# Fitting a minibinder to a phage coat protein

The target is the coat protein of Marine phage AC, or possibly one domain of it. The binding site spans several of its beta strands and the helices beside them.

Target sequence: MSITKYSESAGPIGQSIYTFTGVTVPAQYMPRLVATTTVNKAGTNIEYKIAVNYPLVSVVDGANVALNTIRANLSFTALQSVINTDEKLRVLDEIVSFITANKANIIDGNVLTVTP

The starting binder has 68 residues, arranged as a helix followed by two strands.

Starting sequence: HIPVTEEDLDNVLDAAFKIAEELLKKQDDGVSAGKLTFSLNLPYFKKDGKKVKTHIYMTFFFKKKKHH

Structure prediction before any mutation:
């Protein structure tokens, strides 16, 4: 799977919108990722937000129907103090490990196990 | 009701984490501290007739004390 940047804006609130390649649906059902970067006026806080909306589309009676939507959100808020990129990326790895350990439970809607 | 497939979930997560990694790398080392949140909301499904939604919400705090 891959994503393609569809639009981009610049300024104190930067936004990039991505679409998913290989998904053939009407535009209103197109899965998309919106990435937003915000810096406060003092320049002391940086915020990254990622929102994914992924409609589950099927064909019912010859028409596309979006029956449900997967929604994922990730936000990172940074204060002006010291952490390095490796520490930030390690947290992403922890999330991936948790999701991987629970993938079947997530898909089946079961109670998740405790964090490994 | 359409169940969530592993492929659909992977498509969503791969995209989200790919872009997250790119954004987190843009900051200079040693500039960021704070908080990261992640949430995932899956469409409900139920094989016994009851609606079930999966909601995952994770919060991580970055508490770095340079002099400690």
């Amino acid at each position: 799977m891959s994503i393609t940047k569809y639009s981009e804006s610049a300024g104190p609130i930067g936004q990039s919108i991505y679409t998913f390649t290989g998904v053939t649906v009407p535009a209103q059902y197109m899965p998309r990722l919106v990435a937003t970067t915000t810096v406060n006026k003092a320049g002391t806080n940086i915020e990254y937000k990622i929102a994914v909306n992924y409609p589950l589309v099927s064909v019912v009676d010859g028409a596309n129907v979006a029956l449900n939507t997967i929604r994922a959100n990730l936000s990172f808020t940074a204060l002006q103090s010291v952490i390095n990129t490796d520490e930030k990326l390690r947290v992403l790895d922890e999330i991936v490990s948790f999701i991987t350990a629970n993938k079947a439970n997530i898909i089946d809607g079961n109670v998740l196990t405790v964090t490994p | 009701h359409i169940p969530v497939t592993e492929e659909d979930l992977d498509n969503v997560l791969d995209a989200a984490f790919k872009i997250a990694e790119e954004l987190l790398k843009k900051q200079d080392d040693g500039v960021s501290a704070g908080k990261l949140t992640f949430s995932l909301n899956l469409p409900y499904f139920k094989k016994d007739g009851k609606k079930v939604k999966t909601h995952i919400y994770m919060t991580f705090f970055f508490k770095k004390k340079k002099h400690h």

Nothing here is measured in a laboratory: the structures and all effects on binding are computed predictions. Each mutant is compared with the template, the best design so far. Substitutions are always in the binder, and the residues it contacts belong to the target.

## The helix and its surroundings

Binder F17 rests against target L74, L92, I95 and V96, while binder L23 touches Y48 and I50. Does predicted binding survive F17->I with L23->I intact?

Result: Yes, essentially intact, and the template stays. Binder I17 keeps only target L92 and V96, while I23 adds F76. Both replacements remain hydrophobic, which probably explains the tolerance.

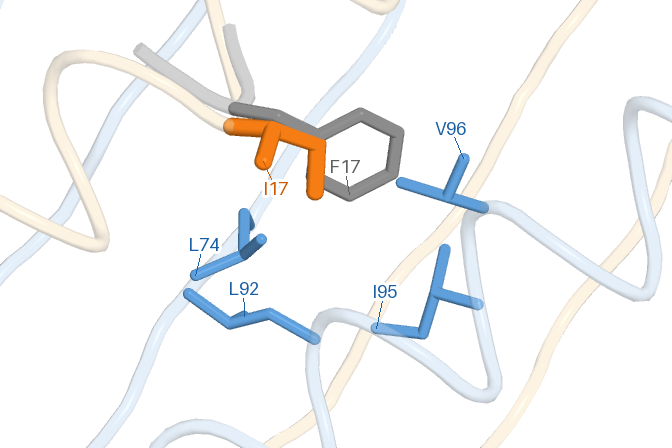
F17->I beside target L74, L92, I95 and V96, with the old side chain gray, the new one orange and target residues blue. The close-ups each come from a single predicted structure, whose polar contacts are dashed; the description keeps to bonds found in a majority of the models.

Binder A15 sits against target I3 and F20, and F45, in the first strand, meets I107 and D108. What is the predicted effect of A15->D with F45->V on binding?

Result: Negative, and strongly so. Binder D15 lies against target S2, I3 and F20, while V45 has no lasting contact. A charge among nonpolar groups and the loss of aromatic packing could each be costly.

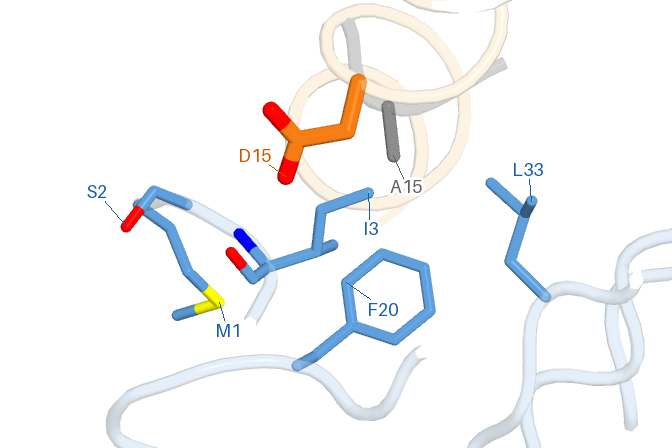
A15->D near target M1, S2, I3, F20 and L33.

In the binder's loops, G30 grazes target S81 and V82, and K66 leans on V82. True or false: G30->V with K66->Y changes predicted binding very little.

Result: True. Binder V30 forms a backbone hydrogen bond with target S81, while Y66 lets go of V82. The gain and loss may offset each other, and neither substitution is kept.

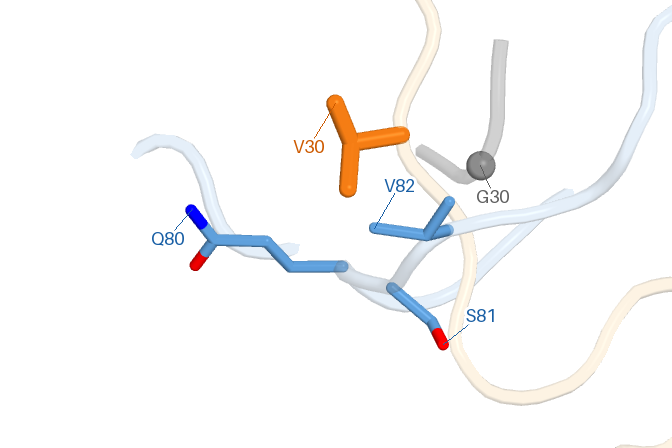
G30->V near target Q80, S81 and V82, with the old binder overlaid on the new pose.

Late in the binder helix, L23 touches target Y48 and I50, and L24 touches Y48, F76, K88 and L92. Is binding predicted to survive L23->F with L24->E?

Result: Yes, about unchanged, so the template stands. Binder F23 extends to target A35 and T37, while E24 loses F76 but hydrogen-bonds to Y48. That polar partner may make glutamate acceptable here.

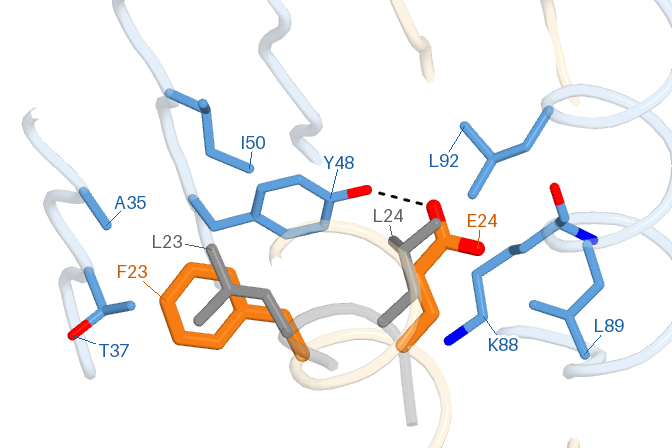
L23->F and L24->E among target A35, T37, Y48, I50, K88 and L92.

Binder I19, in the helix, contacts target I3, Y18, L33 and I50, and N41, in the first strand, pairs with the backbone of R71. What is the expected effect of I19->V with N41->Q on binding?

Result: Neutral, and neither is retained. Binder V19 loses only target I3, and Q41 preserves the pairing, presumably because backbone hydrogen bonds need no particular side chain.

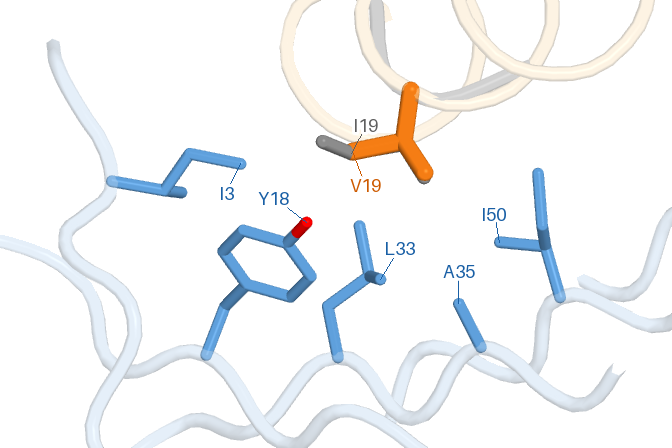
I19->V beside target I3, Y18, L33 and I50.

## The paired strand and its neighbours

In the binder's first strand, G34 brushes target T77, and P43 lies against N68, T69 and I70. True or false: G34->S with P43->E leaves modelled binding much as it is.

Result: False; predicted binding improves, and this mutant becomes the template. Binder S34 lightly touches target L79, S81 and I83. Binder E43 now pairs with the backbone of target R71, and N41 moves on to N73, so the strand register slips by two residues. Proline lacks the backbone NH used in strand pairing, so replacing it plausibly permits this arrangement, though serine may also contribute.

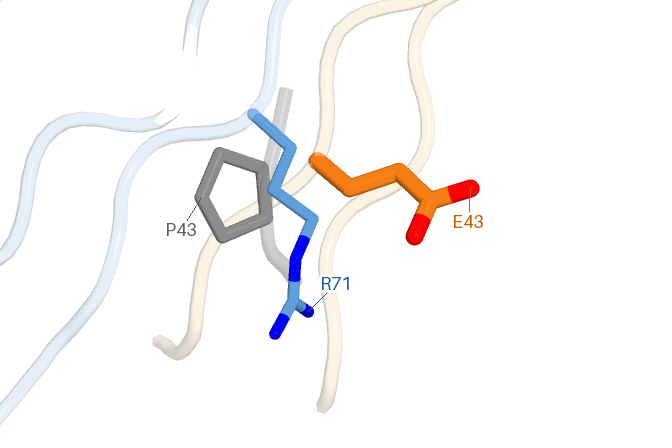
P43->E beside target R71, with the old binder overlaid on the new pose.

In this register, binder L36 contacts target I83, and N41 pairs with N73. Does computed binding survive L36->M with N41->T intact?

Result: Yes, with too little change to replace the template. Binder M36 touches target A78 instead, and T41 holds the backbone pairing. One hydrophobic contact apparently serves as well as the other.

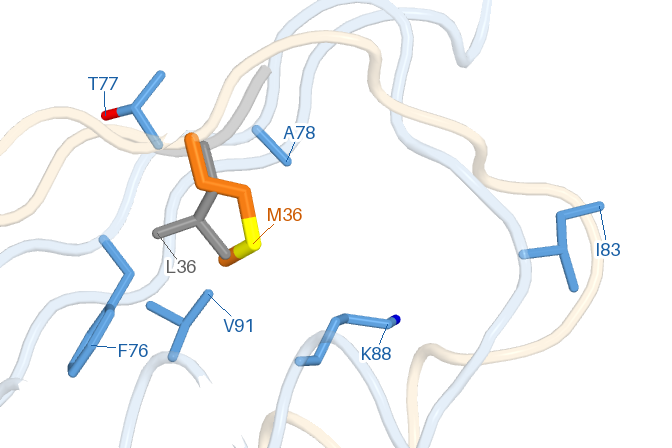
L36->M near target F76, A78, I83 and V91.

Binder loop residue G30 skims target V82, I83 and N84. In the second strand, binder Y57 pairs with target V114 and touches T115. How is G30->A with Y57->F predicted to affect binding?

Result: Neutral, leaving the template in place. Binder A30 makes only glancing contact, and F57 forms backbone bonds with target L112 and V114. The tyrosine hydroxyl seems dispensable.

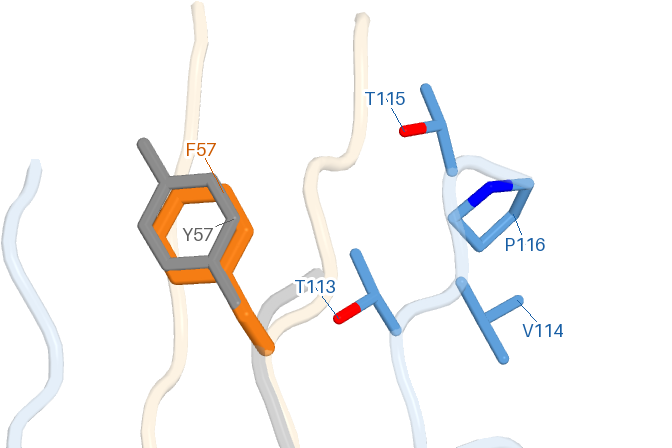
Y57->F alongside target T113, V114, T115 and P116.

Binder helix residue A20 faces target F76. In the first strand, binder Y44 contacts target I70 and I107 and hydrogen-bonds to the backbone of I106 and I107. True or false: A20->W with Y44->K hardly alters predicted binding.

Result: False; it is predicted to deteriorate sharply. Binder W20 reaches target I50, L74, L92 and I95, while K44 contacts I107 and D108 but loses I70. Tryptophan may crowd the core, and lysine may be a poor stand-in for a ring, but the pair leaves these causes unseparated.

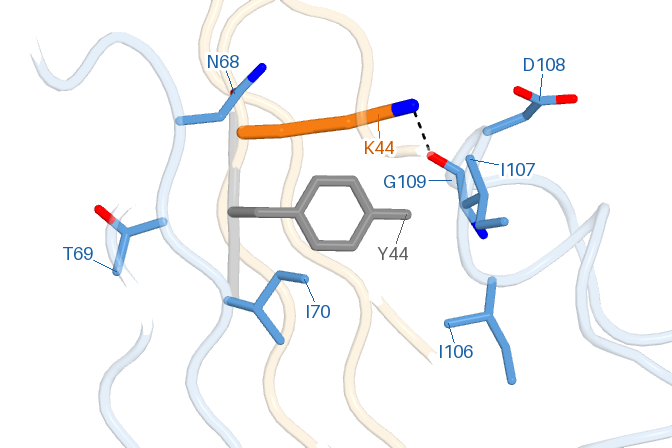
Y44->K near target I70, I106, I107 and D108.

Binder V4, in the opening loop, touches target I70, and L42, in the first strand, touches A72. Does modelled binding survive V4->T with L42->I intact?

Result: No, it weakens in the prediction. Binder T4 has no stable partner, I42 only grazes the target, and binder I2 loses its backbone bond to target L67. Added polarity or altered branching may loosen the fit even when size hardly changes.

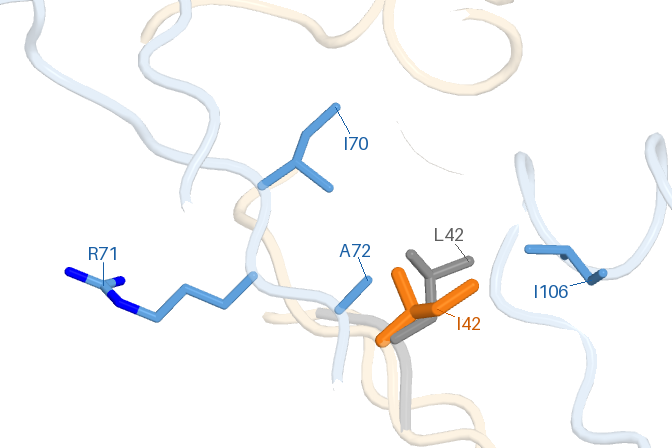
L42->I beside target I70, R71, A72 and I106.

Binder E43 pairs with target R71, next to where Y44 meets I70, I106 and I107. What is the predicted effect of E43->W with Y44->V on binding?

Result: Negative. Binder W43 keeps the pairing and adds packing against target R71 and N73, but V44 retains only I70. Valine is probably too short to span the gap between the target's strand and helix.

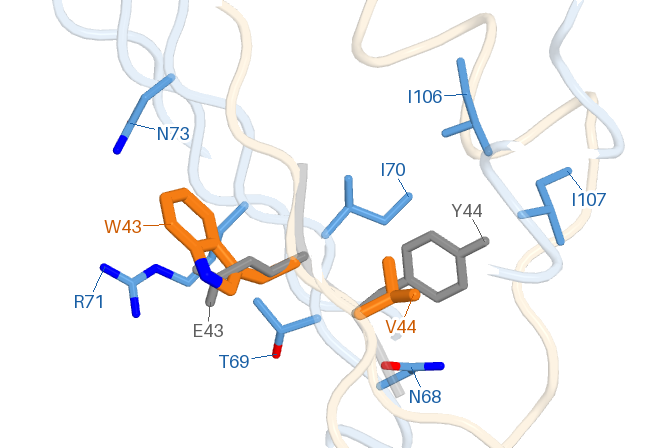
E43->W and Y44->V among target I70, R71, N73, I106 and I107.

## The hydrophobic core and the second strand

Binder F17 nestles among target L74, L92, I95, V96 and I99, and binder L40 reaches L74 from the first strand. True or false: F17->A with L40->K makes little difference to computed binding.

Result: False; predicted binding deteriorates severely. No reliable bound structure emerges, so new contacts cannot be described. Removing a large hydrophobic side chain while introducing a charge nearby probably disrupts the core.

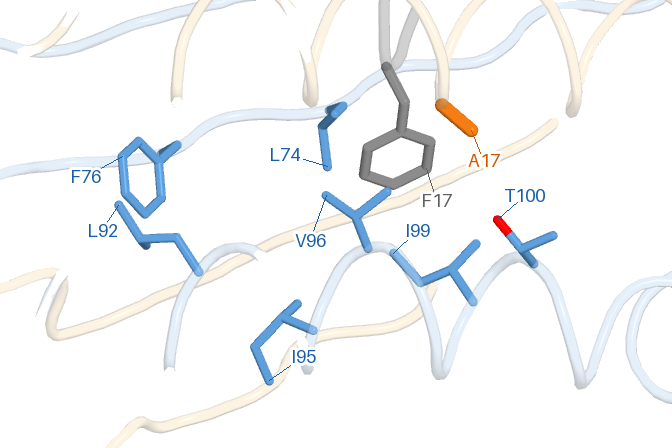
F17->A with target L74, L92, I95, V96 and I99.

Binder N41 pairs with target N73, while Y44 combines packing against I70 and I107 with hydrogen bonds to the target backbone. Is binding expected to survive N41->G with Y44->F?

Result: Yes, and it is predicted to improve, making this the new template. Binder G41 keeps the pairing, and F44 lies against target I70, I106 and I107 without the hydrogen bonds. A plain ring may suit this isoleucine cluster better, although glycine could share the credit.

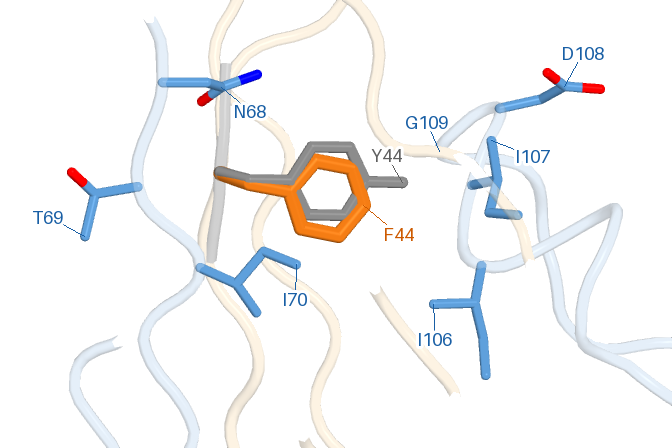
Y44->F beside target I70, I106 and I107.

On the binder's second strand, I56 contacts target F98, I99 and L112, and F62 contacts I83, E87 and V91. What is the modelled effect of I56->R with F62->E on binding?

Result: Negative, by a wide margin. Neither new residue holds a contact with the target. These largely nonpolar patches probably offer charged groups little in return for giving up water.

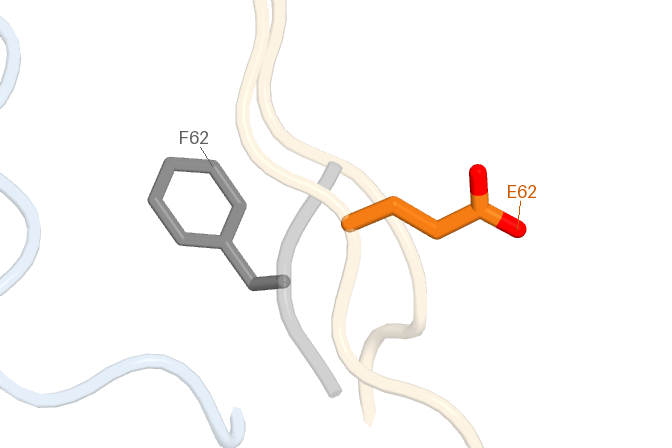
F62->E with the old binder overlaid on the new pose and no target residue near enough to draw.

Binder F44 sits against target I70, I106 and I107, whereas loop residue K63 has no regular partner. True or false: F44->Y with K63->H changes predicted binding very little.

Result: False; predicted binding deteriorates. Binder Y44 hydrogen-bonds to the backbone of target I107 but packs only against I70. Since binder H63 also lacks a steady contact, the restored hydroxyl is the likelier cause.

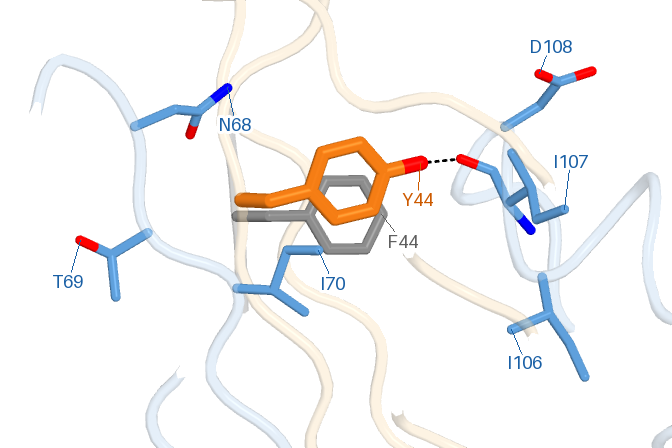
F44->Y near target I70, I106, I107 and D108.

Binder I56 touches target F98, I99 and L112, and F60, along the same strand, covers V91, E94 and I95. Does predicted binding come through I56->V with F60->N intact?

Result: No, it is expected to weaken. Binder V56 retains only target F98, and N60 only V91. The smaller side chains, one of them polar, appear to cover the target helix less well.

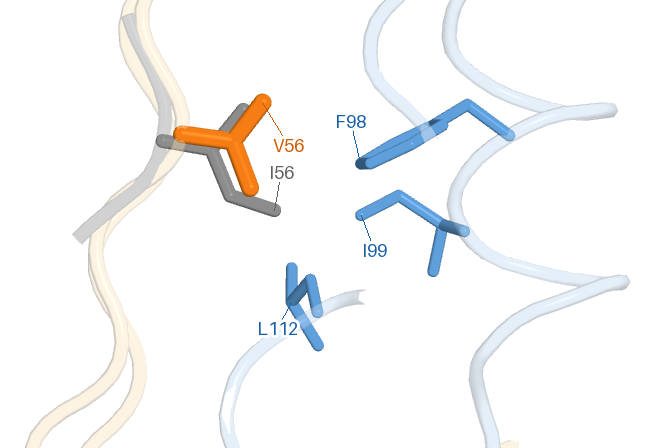
I56->V beside target F98, I99 and L112.

Binder A16 in the helix touches target L74, and F38 in the first strand meets L74, F76 and I95. What is the computed effect of A16->I with F38->W on binding?

Result: Negative. Binder I16 adds target I50, V52, A72 and N73, and W38 adds V91 and L92. However, binder F17 loses target L92, and A20 loses F76. The extra bulk may push neighbours out of an already filled core.

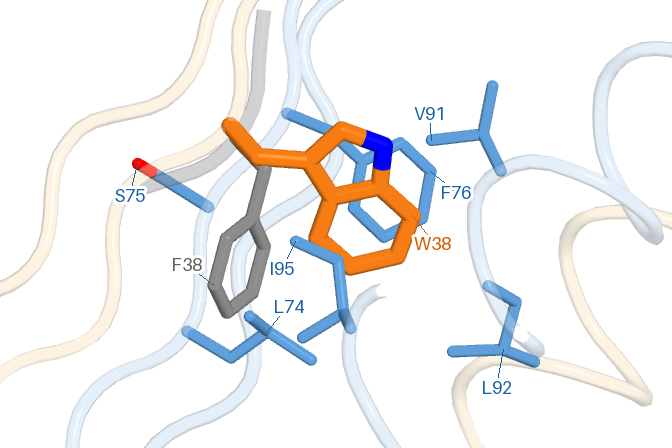
F38->W among target L74, F76, V91, L92 and I95.

Binder loop residue Q27 hydrogen-bonds to target Y48 and, through its backbone, K88, while binder L40 contacts L74 and I99. True or false: Q27->Y with L40->F leaves predicted binding nearly unchanged.

Result: True, and the template is retained. Binder Y27 trades the hydrogen bond to target Y48 for added packing against P12, T37 and I46. Binder F40 keeps leucine's partners, suggesting that another hydrophobic shape can serve here.

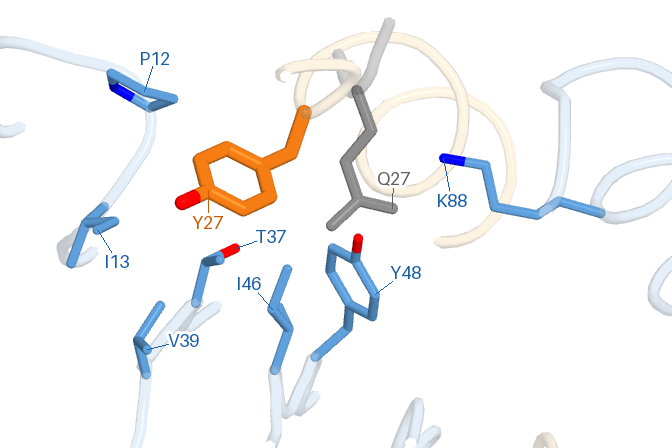
Q27->Y near target P12, T37, I46, Y48 and K88.

Along the binder's first strand, L40 faces target L74 and I99, and L42 faces A72. Does modelled binding survive L40->M with L42->R intact?

Result: No, it is predicted to weaken greatly, and the binder shifts position. Binder M40 now meets target I70 and I106, while R42 hydrogen-bonds to the backbone of I107. Arginine's need for polar partners may drive the rearrangement.

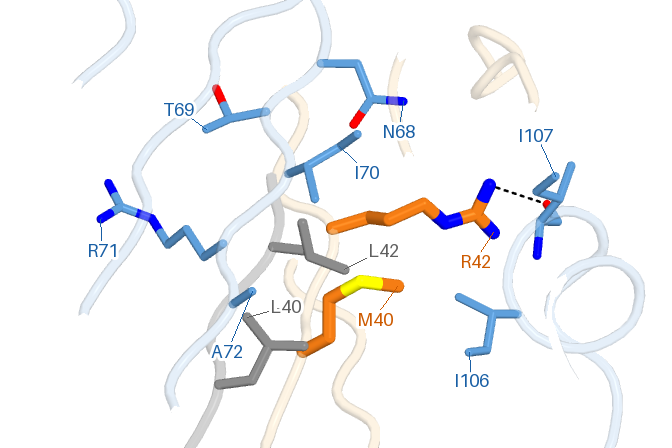
L40->M and L42->R near target I70, A72, I106 and I107, with the old binder overlaid on the new pose.

## The whole interface

The best design carries G34->S, N41->G, P43->E and Y44->F. It is predicted to bind far better than the start, and its interface is modelled with confidence.

Final sequence: HIPVTEEDLDNVLDAAFKIAEELLKKQDDGVSASKLTFSLGLEFFKKDGKKVKTHIYMTFFFKKKKHH

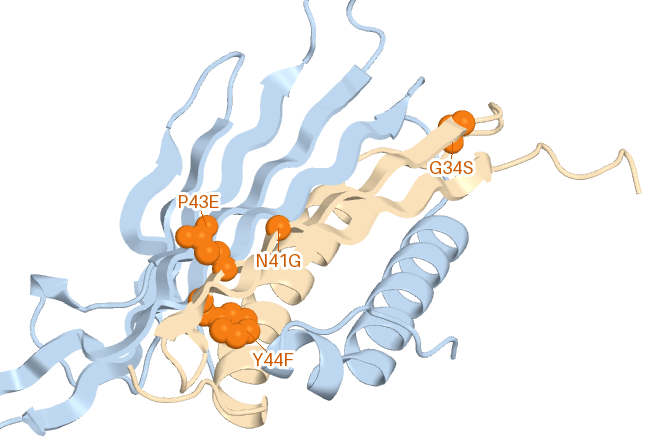
The final complex, with the target pale blue, the binder pale orange and side chains that differ from the start as orange spheres.

The predictions favor a binder strand whose residues 35 to 43 pair with the target backbone from L79 to R71. Binder position 41 accepts several side chains, while 43 appears to benefit from a backbone NH. Beside this pairing, phenylalanine is the favored choice at binder 44, against target I70, I106 and I107.

They also favor a hydrophobic core of well-matched sizes. On the binder helix, that means a sizeable nonpolar residue at 17 and small ones at 15, 16 and 20. On the first strand it means F38, leucine or phenylalanine at 40, and L42, with I56, F60 and F62 on the second strand covering the target's helical face. Binder V4 adds nonpolar contact from the opening loop. These preferences are inferred from paired substitutions, so each position's share is uncertain.

Binder positions 23, 24, 27 and 30 look more forgiving. The predictions argue against charges facing nonpolar patches, against trimming the second strand's hydrophobic side chains, and against adding bulk where the core is already full, even when that bulk makes new contacts.